Substitutions in an antibody Fv designed against a DUF3006 protein

The target was a DUF3006 domain-containing protein from Halobacteriales.

Target sequence: MTADGSNVADGRYTAVLDRFETTDGGEELAVLLLESGDEVVAERAIPTWRLPENARRQDAVLELALRNGYVVSMTYDPETTERRTEEAQSRFDRLAERPGEESGDGNGKS

Starting Fv, with each chain numbered sequentially: VH: QVQLKQSGPGLVQPSQSLSITCTVSGFSSTDYNDHWVRQSPGKGLEWLGVIFSGDNKNYNTPFTSRLSINKDNSKSQVFFKMNSLQSNDTAIYYCARLVFSTEEDTWYWGQGTLVTVSA VL: DILLTQSPVILSVSPGERVSFSCRASQSIRMELHWYQQRTNGSPRLLIKYASFLDSGIPSRFSGSGSGTDFTLSINSVESEDIADYYCQQAYRLPLTFGAGTKLELK

Here is the predicted structure of the unmutated complex.
């Protein structure tokens, strides 16, 4: 159990895979950030092998069930994962269209 | 209920190969992984390897050169193959599936397959 | 590999007694420990997961506790159907590993 968020209530949470960490003993853990509304309220480190395989990547969205502070169910949410990825890409695309892209404008004339 | 049914017992001569099929029925989830474990008098319960829902595999180090785990999702089957068996490979071999669900992830085990390697 | 040491090797008790099974890990495995029951000629049967979480359908006389390196399985009132071998298994990292087991027998 990671330190922060140990005391969150039992129930279901949306979680995002934030990163992978390797312990001093060589174990690979996936760090999941638990969300409530728009805020991260806890994190849980889970052995990577235990995750659904399709969820073993940064920014994967999962639905979790907590009981007694432990993650007892993990289900990959590909629809939300794709939606969040598309939203992030759209924001980047709008920023990349800013007027200050001089070399981009010159290259767009092929 | 999820059930794992293993192909029947085998008598194997030294240096030959072992093949076991594990057929899964009774429930279908898209997220699971399949493990193989054996149990012998000399080493007790010993984890052999896993195949994940995609094509990724992880084999216990002593077996990497002679173990192959594959699957056929259209038939709900997992295949275990181990080459170059010797007498100390005599054991009961199990398949076990970790199933991911919205309520609770859980494990299901096959009935076991006794494999005897003749001396 | 993470070594799990179970003790004692054999527990002999009378029906209705409380028993405890010990499992010690060679390094911290946090709460990633499962307990299994195996009856004669049976497959391993999951009893407890994550050290203390009772699997569905398992009688409430079974309980688990511990974290880190020291774990305990308890039966608060042993019944004749509890005669079996009991194994701990760590799920913290691959390869998964098992203890050597504790045999429960009735006097």
């Amino acid at each position: 159990m990671t330190a922060d968020g140990s005391n969150v209530a039992d129930g279901r949470y949306t979680a995002v895979l934030d990163r992978f960490e390797t312990t001093d003993g060589g174990e690979e853990l996936a760090v999941l950030l638990l969300e409530s509304g728009d805020e991260v309220v806890a994190e849980r480190a889970i052995p990577t092998w235990r995750l659904p395989e399709n969820a073993r990547r940064q920014d994967a969205v999962l639905e979790l069930a907590l009981r007694n502070g432990y993650v007892v169910s993990m289900t990959y949410d590909p629809e939300t994962t794709e939606r969040r990825t598309e939203e992030a890409q759209s924001r980047f695309d709008r920023l990349a269209e800013r007027p200050g892209e001089e070399s981009g404008d010159g290259n767009g004339k092929s | 209920q999820v059930q794992l049914k293993q192909s029947g017992p085998g008598l194997v001569q030294p240096s030959q190969s072992l093949s076991i099929t594990c057929t899964v029925s009774g429930f279908s989830s898209t997220d699971y992984n399949d493990h193989w474990v054996r149990q012998s008098p000399g080493k007790g319960l010993e984890w052999l390897g896993v195949i994940f829902s995609g094509d990724n595999k992880n084999y216990n180090t002593p077996f990497t050169s002679r173990l192959s785990i594959n699957k056929d999702n259209s038939k709900s089957q997992v295949f275990f193959k181990m080459n170059s068996l010797q007498s100390n490979d005599t054991a009961i071999y199990y398949c076990a599936r970790l199933v991911f669900s919205t309520e609770e992830d859980t494990w299901y085990w096959g009935q076991g397959t006794l494999v005897t390697v003749s001396a | 590999d993470i070594l799990l040491t179970q003790s004692p090797v054999i527990l002999s008790v009378s029906p209705g007694e409380r028993v405890s099974f010990s499992c010690r890990a060679s390094q911290s495995i946090r709460m990633e420990l499962h307990w299994y029951q195996q009856r004669t000629n049976g497959s391993p049967r999951l009893l407890i997961k994550y050290a203390s979480f009772l699997d569905s359908g398992i009688p409430s006389r079974f309980s688990g506790s511990g974290s880190g390196t020291d774990f305990t399985l308890s039966i608060n009132s042993v019944e004749s159907e509890d005669i079996a071998d009991y194994y701990c298994q760590q799920a913290y990292r691959l390869p998964l590993t098992f203890g050597a087991g504790t045999k429960l027998e009735l006097k």

All structures and outcomes were computed rather than measured, each effect coming from a comparison of predicted interfaces.

(1) With the starting Fv as the reference, VH p.Gly54Ile in CDR-H2 was combined with VH p.Phe100Tyr, p.Ser101Arg and p.Asp105Ser in CDR-H3. The design gave a predicted loss and was set aside. VH Ile54 lay against target Glu53 but lacked the glycine's backbone hydrogen bond to it. VH Ser105 preserved the backbone pairing with target Val72 while giving up the aspartate's contacts with Ser73 and Met74. These losses may have outweighed a new hydrogen bond from VH Tyr100 to the backbone of target Arg50.

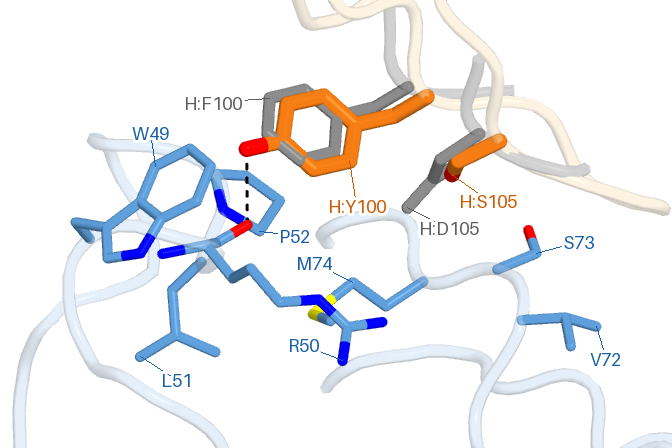
VH p.Phe100Tyr and p.Asp105Ser beside target Arg50, Val72, Ser73 and Met74, with old side chains gray, new ones orange and target residues blue. Here and below, any dashes link polar atoms that lie close in one sampled model; the text goes by what most predictions agree on, which may be fewer bonds.

(2) VL p.Met31Ser in CDR-L1 and VL p.Leu96Trp in CDR-L3 together made the Fv less likely to bind, by the model, and neither was kept. The methionine had rested on target Tyr70, whereas the short serine found no stable partner. The tryptophan met target Trp49, as the leucine had. Either lost nonpolar contact or crowding by the larger ring could have been responsible.

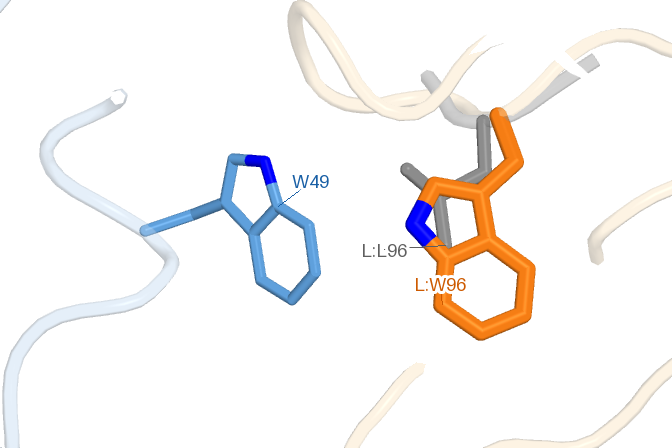
VL p.Leu96Trp beside target Trp49.

(3) The single CDR-L2 substitution VL p.Tyr50Trp gave a predicted gain, and this design became the reference. The tryptophan gave up the tyrosine's hydrogen bond to target Arg50 but still lay against Arg50 and Val72, and it also reached Tyr70. Nearby, VL Phe53 gained contact with target Tyr70, and VL Arg30 with target Ala45. A broader aromatic surface apparently suited this largely nonpolar patch better than a hydroxyl group did.

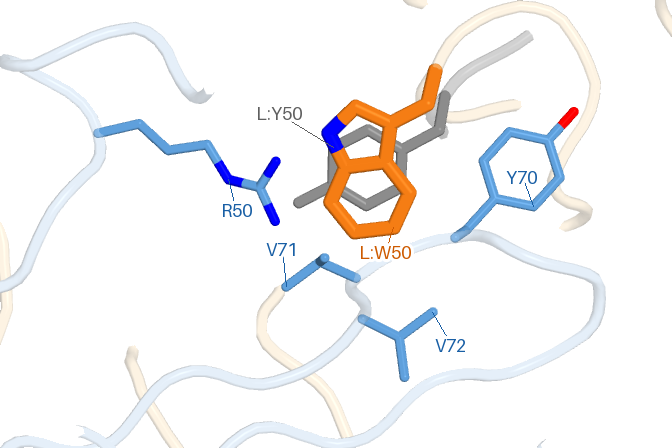
VL p.Tyr50Trp among target Arg50, Tyr70, Val71 and Val72.

(4) VH p.Asp105Arg in CDR-H3 was computed to be strongly unfavorable and was discarded. The aspartate had paired its backbone with target Val72, touched Ser73 and hydrogen-bonded to the Met74 backbone. The variant could not be placed reliably on the target, so its contacts were unknown. A long, positive side chain near target Arg50 plausibly disturbed this pairing along the strand.

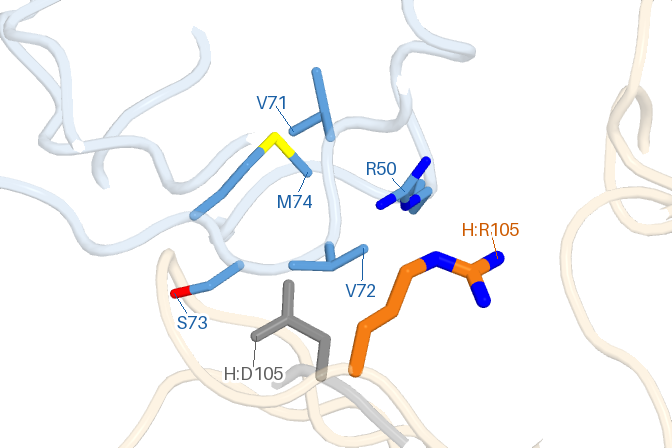
VH p.Asp105Arg superimposed on the reference pose, near target Arg50, Val72, Ser73 and Met74.

(5) Pairing VH p.Gly54Leu in CDR-H2 with VH p.Thr102Arg in CDR-H3 made binding more likely, by the model, and both entered the reference. VH Leu54 retained the backbone hydrogen bond to target Glu53 and added packing against the helical residues Glu53 and Asn54. VH Arg102 kept the backbone bonds to target Arg12 and Ser73 and lay alongside Arg12 despite their like charges. Added surface with intact hydrogen bonds probably explained the gain, although neither substitution was tested alone.

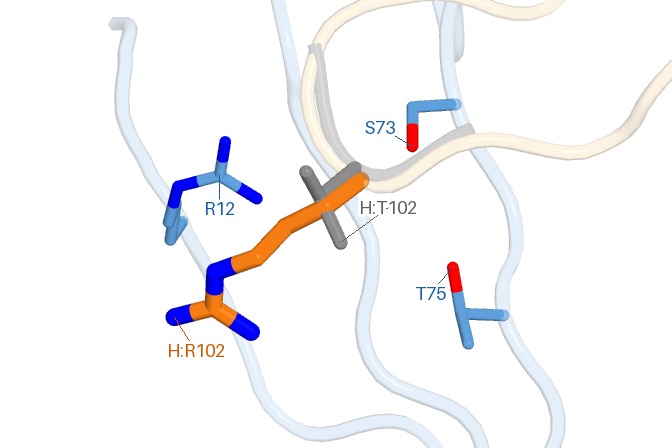
VH p.Thr102Arg with target Arg12, Ser73 and Thr75.

(6) VL p.Glu32Val in CDR-L1 produced a large predicted loss, leaving the reference in place. The glutamate had formed a salt bridge with target Arg50 and rested on Pro47, while the valine only grazed Arg50. VL Gln27 also lost its hydrogen bond to target Glu27. New contacts from VH Phe52 and VL Tyr92 did not compensate, which suggested that target Arg50 needed an acidic partner here.

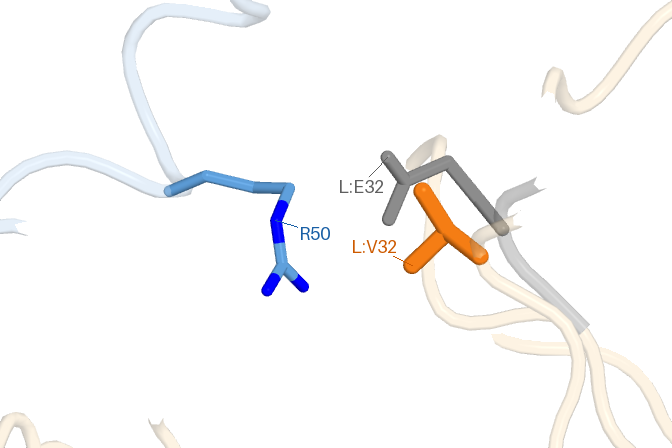
VL p.Glu32Val near target Arg50, with the reference Fv superimposed on the new pose.

(7) In CDR-L3, VL p.Arg93Lys was computed to be neutral, and the arginine was retained. The lysine reproduced the salt bridge and packing with target Glu27, as well as the hydrogen bond to the Gly25 backbone. Either long, positively charged side chain therefore seemed able to serve this acidic site.

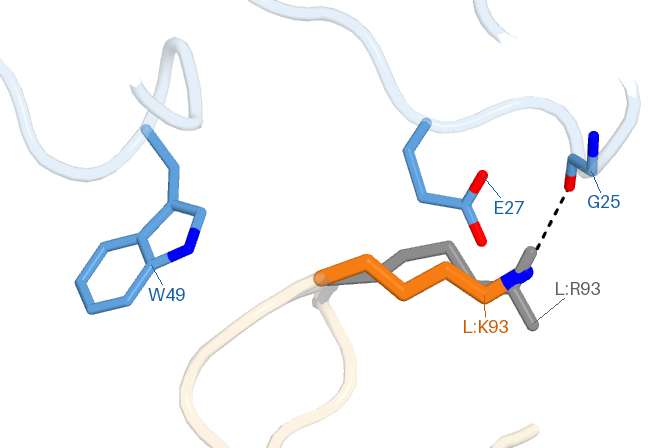
VL p.Arg93Lys with target Gly25, Glu27 and Trp49.

(8) This design joined VH p.Phe52Leu and p.Leu54Phe in CDR-H2, VH p.Asp105Glu in CDR-H3 and VL p.Arg93Leu in CDR-L3. By the model it was far less likely to bind, and it was dropped. CDR-H2 released much of its hold on target Glu53: VH Leu52 no longer reached it, VH Phe54 scarcely did, and VH Ser53 and Asn56 lost their hydrogen bonds to it. The uncharged VL Leu93 forfeited the salt bridge to target Glu27. VH Glu105 gained one with target Arg50, apparently too little to offset the losses at both glutamates.

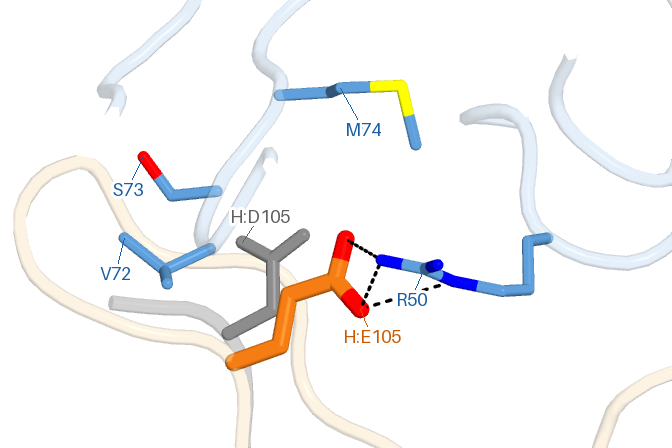
VH p.Asp105Glu beside target Arg50, Val72, Ser73 and Met74.

(9) VH p.Asp31Ile in CDR-H1 with VL p.Leu96Trp in CDR-L3 brought a large predicted loss and was not carried forward. In the reference, VH Asp31 had only brushed target Asn54, and VL Leu96 had rested on target Trp49. No dependable arrangement was obtained for the variant, so contacts could not explain the result. The tryptophan, shared with design 2, came under suspicion but was never isolated.

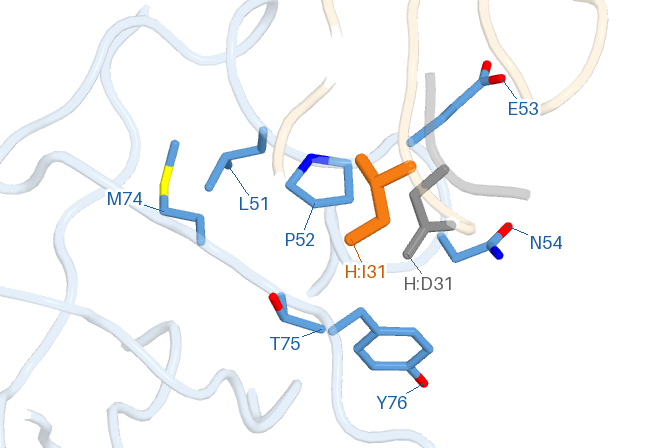
VH p.Asp31Ile superimposed on the reference pose, near target Pro52, Glu53 and Asn54.

(10) VH p.Asp55Gly in CDR-H2 left the Fv about as likely to bind, by the model, and was not adopted. Both residues made only marginal contact with target Glu53, so the side chain probably contributed little. A salt bridge appeared between VH Arg102 and target Glu63 without evident benefit.

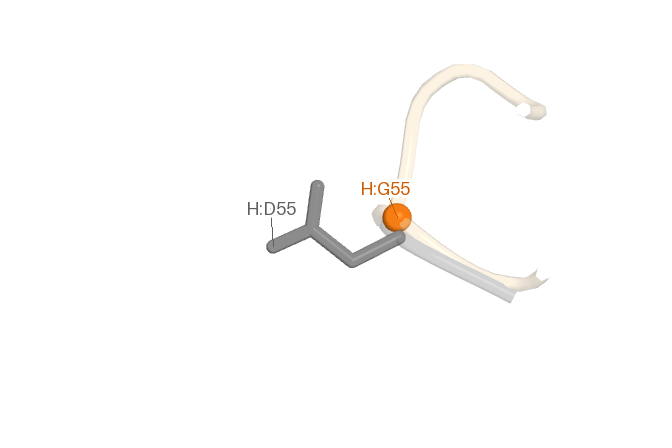
VH p.Asp55Gly, with no target residue near enough to be drawn.

(11) Combining VH p.Leu98Phe in CDR-H3 with VL p.Phe53Leu in CDR-L2 yielded no clear predicted gain or loss, and the reference stood. VH Phe98 lay against target Arg50, where the leucine had met Trp49, and VH Phe52 picked up contact with target Trp49. The smaller VL Leu53 still touched target Arg67 and Val72 but no longer Asn68 or Tyr70. Both positions may have tolerated another hydrophobic residue, or opposing effects may have cancelled.

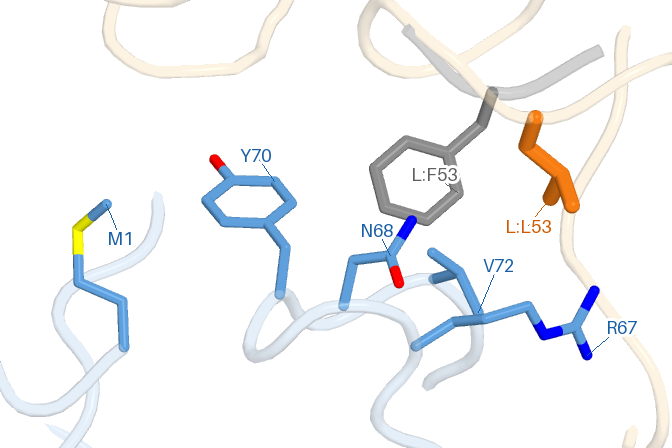
VL p.Phe53Leu among target Arg67, Asn68, Tyr70 and Val72.

(12) The CDR-H1 substitution VH p.Asn33Lys was computed to be unfavorable and was rejected. The asparagine had hardly reached the target, whereas the lysine hydrogen-bonded to the backbones of target Trp49 and Leu51 and pressed against Trp49 and Arg50. However, VH Phe52 lost contact with target Arg56, and VH Phe100 with target Arg50. Displacing aromatic packing and placing a positive charge near these arginines may have cost more than the new bonds returned.

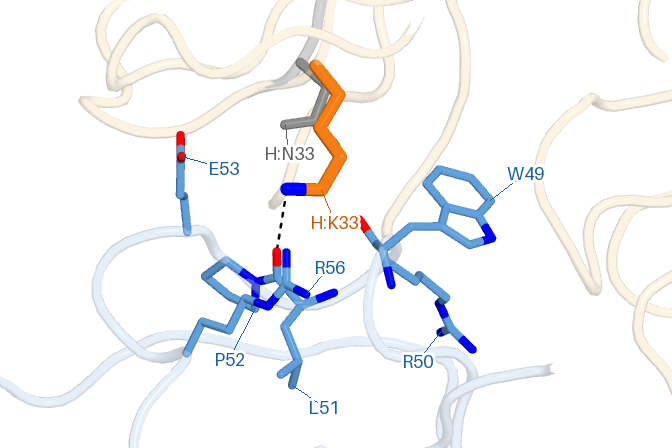
VH p.Asn33Lys with target Trp49, Arg50, Leu51 and Arg56.

(13) This design brought together VH p.Asn56Ser in CDR-H2, VL p.Ile29Val and p.Arg30Ile in CDR-L1, and VL p.Ala91Gly in CDR-L3. It was computed to be favorable and became the reference. VL Ile30 exchanged the arginine's contacts with target Ala45 for nonpolar packing on Tyr70, and VH Ser56 preserved a hydrogen bond to target Glu53. VL Val29, like its predecessor, had no lasting target contact. VL Gly91 largely withdrew from target Trp49, while VH Phe52 gained contact there, VH Leu98 shifted to target Arg50 and VH Glu104 reached target Val72. Better coverage of target Tyr70 and Val72 was a plausible cause, but no single substitution could be credited.

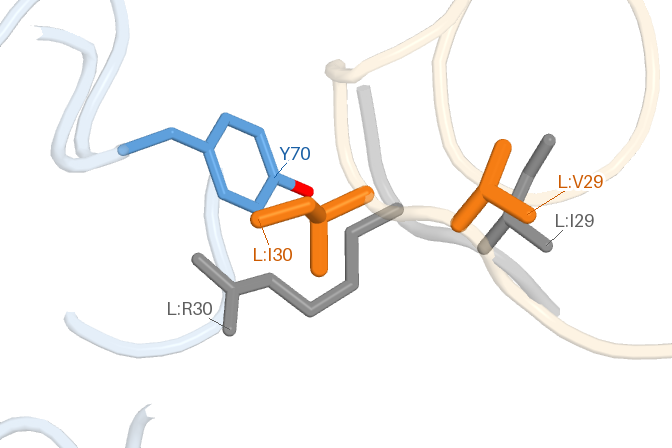
VL p.Arg30Ile and p.Ile29Val with target Tyr70, the preceding reference being superimposed on the new pose.

(14) VH p.Phe100Leu in CDR-H3 and VL p.Glu32Ser in CDR-L1 resulted in a predicted loss, and both were discarded. The phenylalanine had spanned target Arg50, Leu51 and Pro52, but the leucine reached only Pro52. The serine lost the glutamate's salt bridge and packing with target Arg50, and VH Leu98 and Asp105 also ceased to pack against that residue. As in design 6, weaker engagement of this arginine was the likely cost.

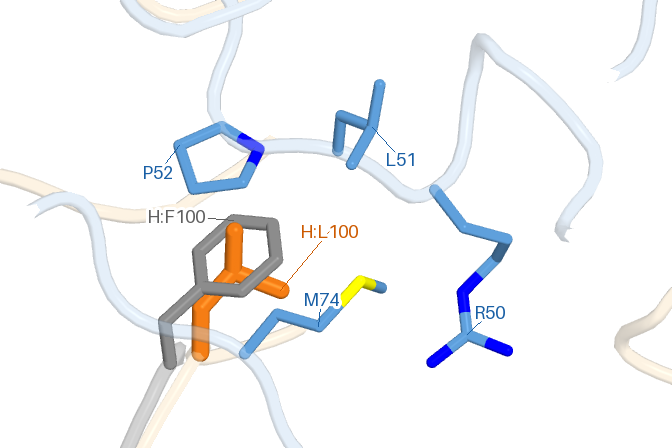
VH p.Phe100Leu beside target Arg50, Leu51, Pro52 and Met74.

(15) With VH p.His35Gln in CDR-H1, VH p.Phe100Tyr and p.Asp105Glu in CDR-H3, and VL p.Tyr92Phe in CDR-L3, the Fv was less likely to bind, by the model, and the reference was kept. VH Gln35 retained little of the histidine's contact with target Trp49. VL Phe92 lay on target Glu27 and Leu29, abandoning the tyrosine's packing on Pro47 and backbone bond to Trp49. VH Tyr100 added hydrogen bonds, and VH Glu105 maintained the salt bridge to target Arg50 and the pairing with Val72. The looser enclosure of target Trp49 thus seemed the more probable explanation.

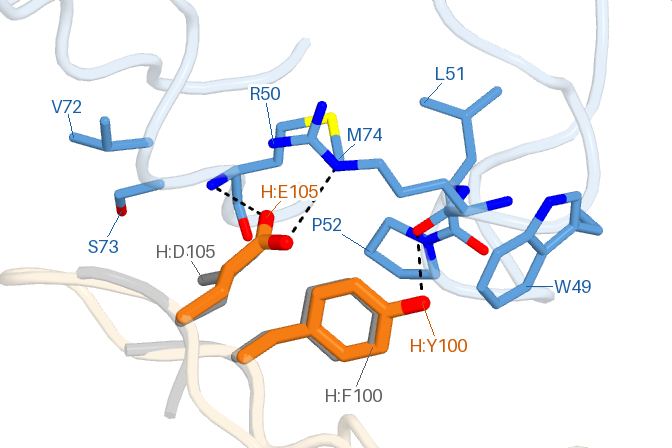
VH p.Phe100Tyr and p.Asp105Glu with target Arg50, Leu51, Val72 and Met74.

(16) VH p.Phe100Tyr in CDR-H3, accompanied by VL p.Ser52Thr in CDR-L2, was computed to be about neutral and was not retained. The tyrosine preserved the phenylalanine's packing, extended it to target Met74 and hydrogen-bonded to the backbones of Arg50 and Leu51. VL Thr52 merely skimmed target Asn68, where the serine had made no stable contact. The hydroxyl's bonds may only have repaid the cost of removing it from water. This result also suggested that the losses in designs 1 and 15 arose from their other substitutions.

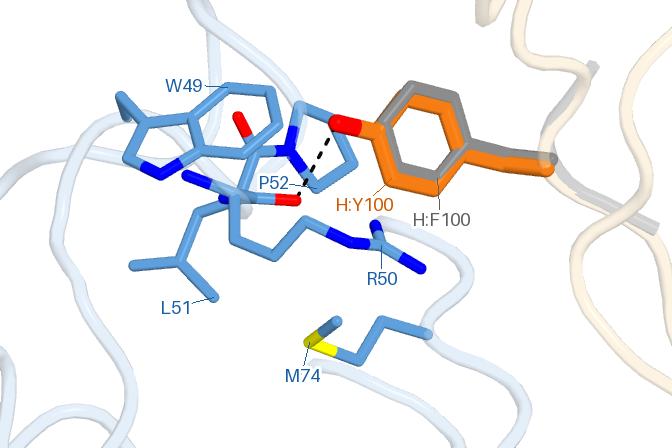
VH p.Phe100Tyr among target Arg50, Leu51, Pro52 and Met74.

(17) VH p.Ser53Arg in CDR-H2 together with VL p.Trp50Leu in CDR-L2 gave a predicted loss, so the reference was unchanged. VH position 53 remained at the fringe of target Glu53. VL Trp50 had covered target Val71 and Val72, whereas the leucine reached only Val72. In addition, VL Ile30 lost its packing on target Tyr70, and VL Glu32 its packing on target Arg50. Read alongside design 3, this pointed to the value of a large ring at VL position 50.

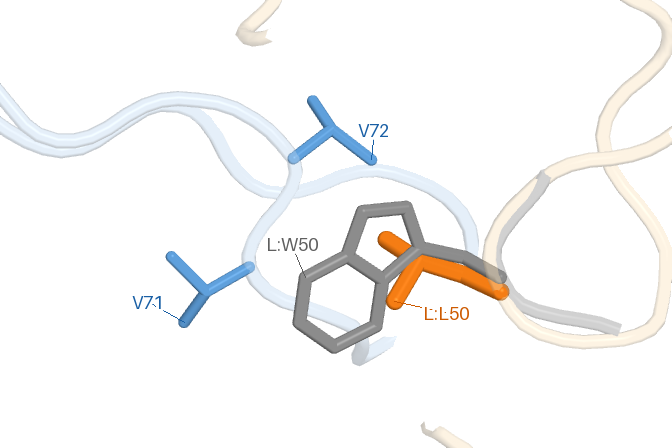
VL p.Trp50Leu near target Val71 and Val72, with the reference Fv superimposed on the new pose.

Design 13 was the best overall. Its interface was predicted with confidence, and by the model it was far more likely to bind than the starting Fv. It carried VH p.Gly54Leu, p.Asn56Ser and p.Thr102Arg, with VL p.Ile29Val, p.Arg30Ile, p.Tyr50Trp and p.Ala91Gly.

Final Fv: VH: QVQLKQSGPGLVQPSQSLSITCTVSGFSSTDYNDHWVRQSPGKGLEWLGVIFSLDSKNYNTPFTSRLSINKDNSKSQVFFKMNSLQSNDTAIYYCARLVFSREEDTWYWGQGTLVTVSA VL: DILLTQSPVILSVSPGERVSFSCRASQSVIMELHWYQQRTNGSPRLLIKWASFLDSGIPSRFSGSGSGTDFTLSINSVESEDIADYYCQQGYRLPLTFGAGTKLELK

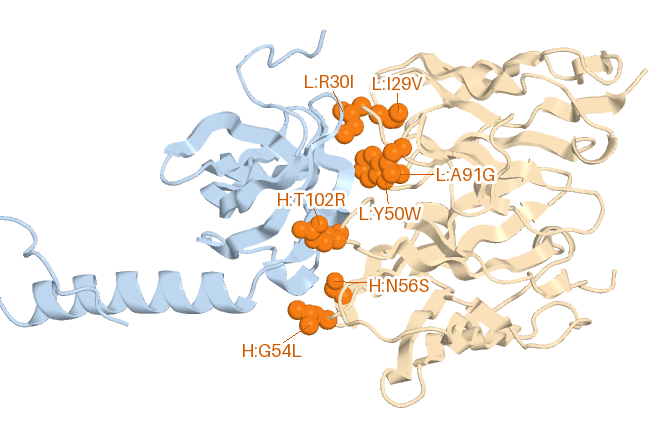
The whole final complex, with the target pale blue, the Fv pale orange and side chains that differ from the start shown as orange spheres.

Taken together, the predictions favored a binder that enclosed the target's helical Trp49 and Arg50 and paired with the strand around Val72. Target Trp49 was surrounded by rings and aliphatic side chains from VH His35 and Phe52 and VL Leu94 and Leu96, with a backbone bond from VL Tyr92. Target Arg50 was best served by acidic residues at VL 32 and VH 105 and an aromatic ring at VH 100. Along the strand, the predictions favored backbone hydrogen bonds from CDR-H3 and hydrophobic cover over target Tyr70 to Val72 from VL Ile30, Met31 and Trp50, the last being the only gain isolated to one substitution. At the edges, they favored arginine or lysine at VL 93 facing target Glu27, and a CDR-H2 that packed against target Glu53 while still hydrogen-bonding to it.

The clearest changes to avoid were removing the charge at VL 32, reversing it at VH 105 and introducing lysine at VH 33. Tryptophan at VL 96 and leucine at VH 100 or VL 50 were also disfavored, though only in combined designs. Extra hydrogen bonds or salt bridges did not by themselves ensure a predicted gain.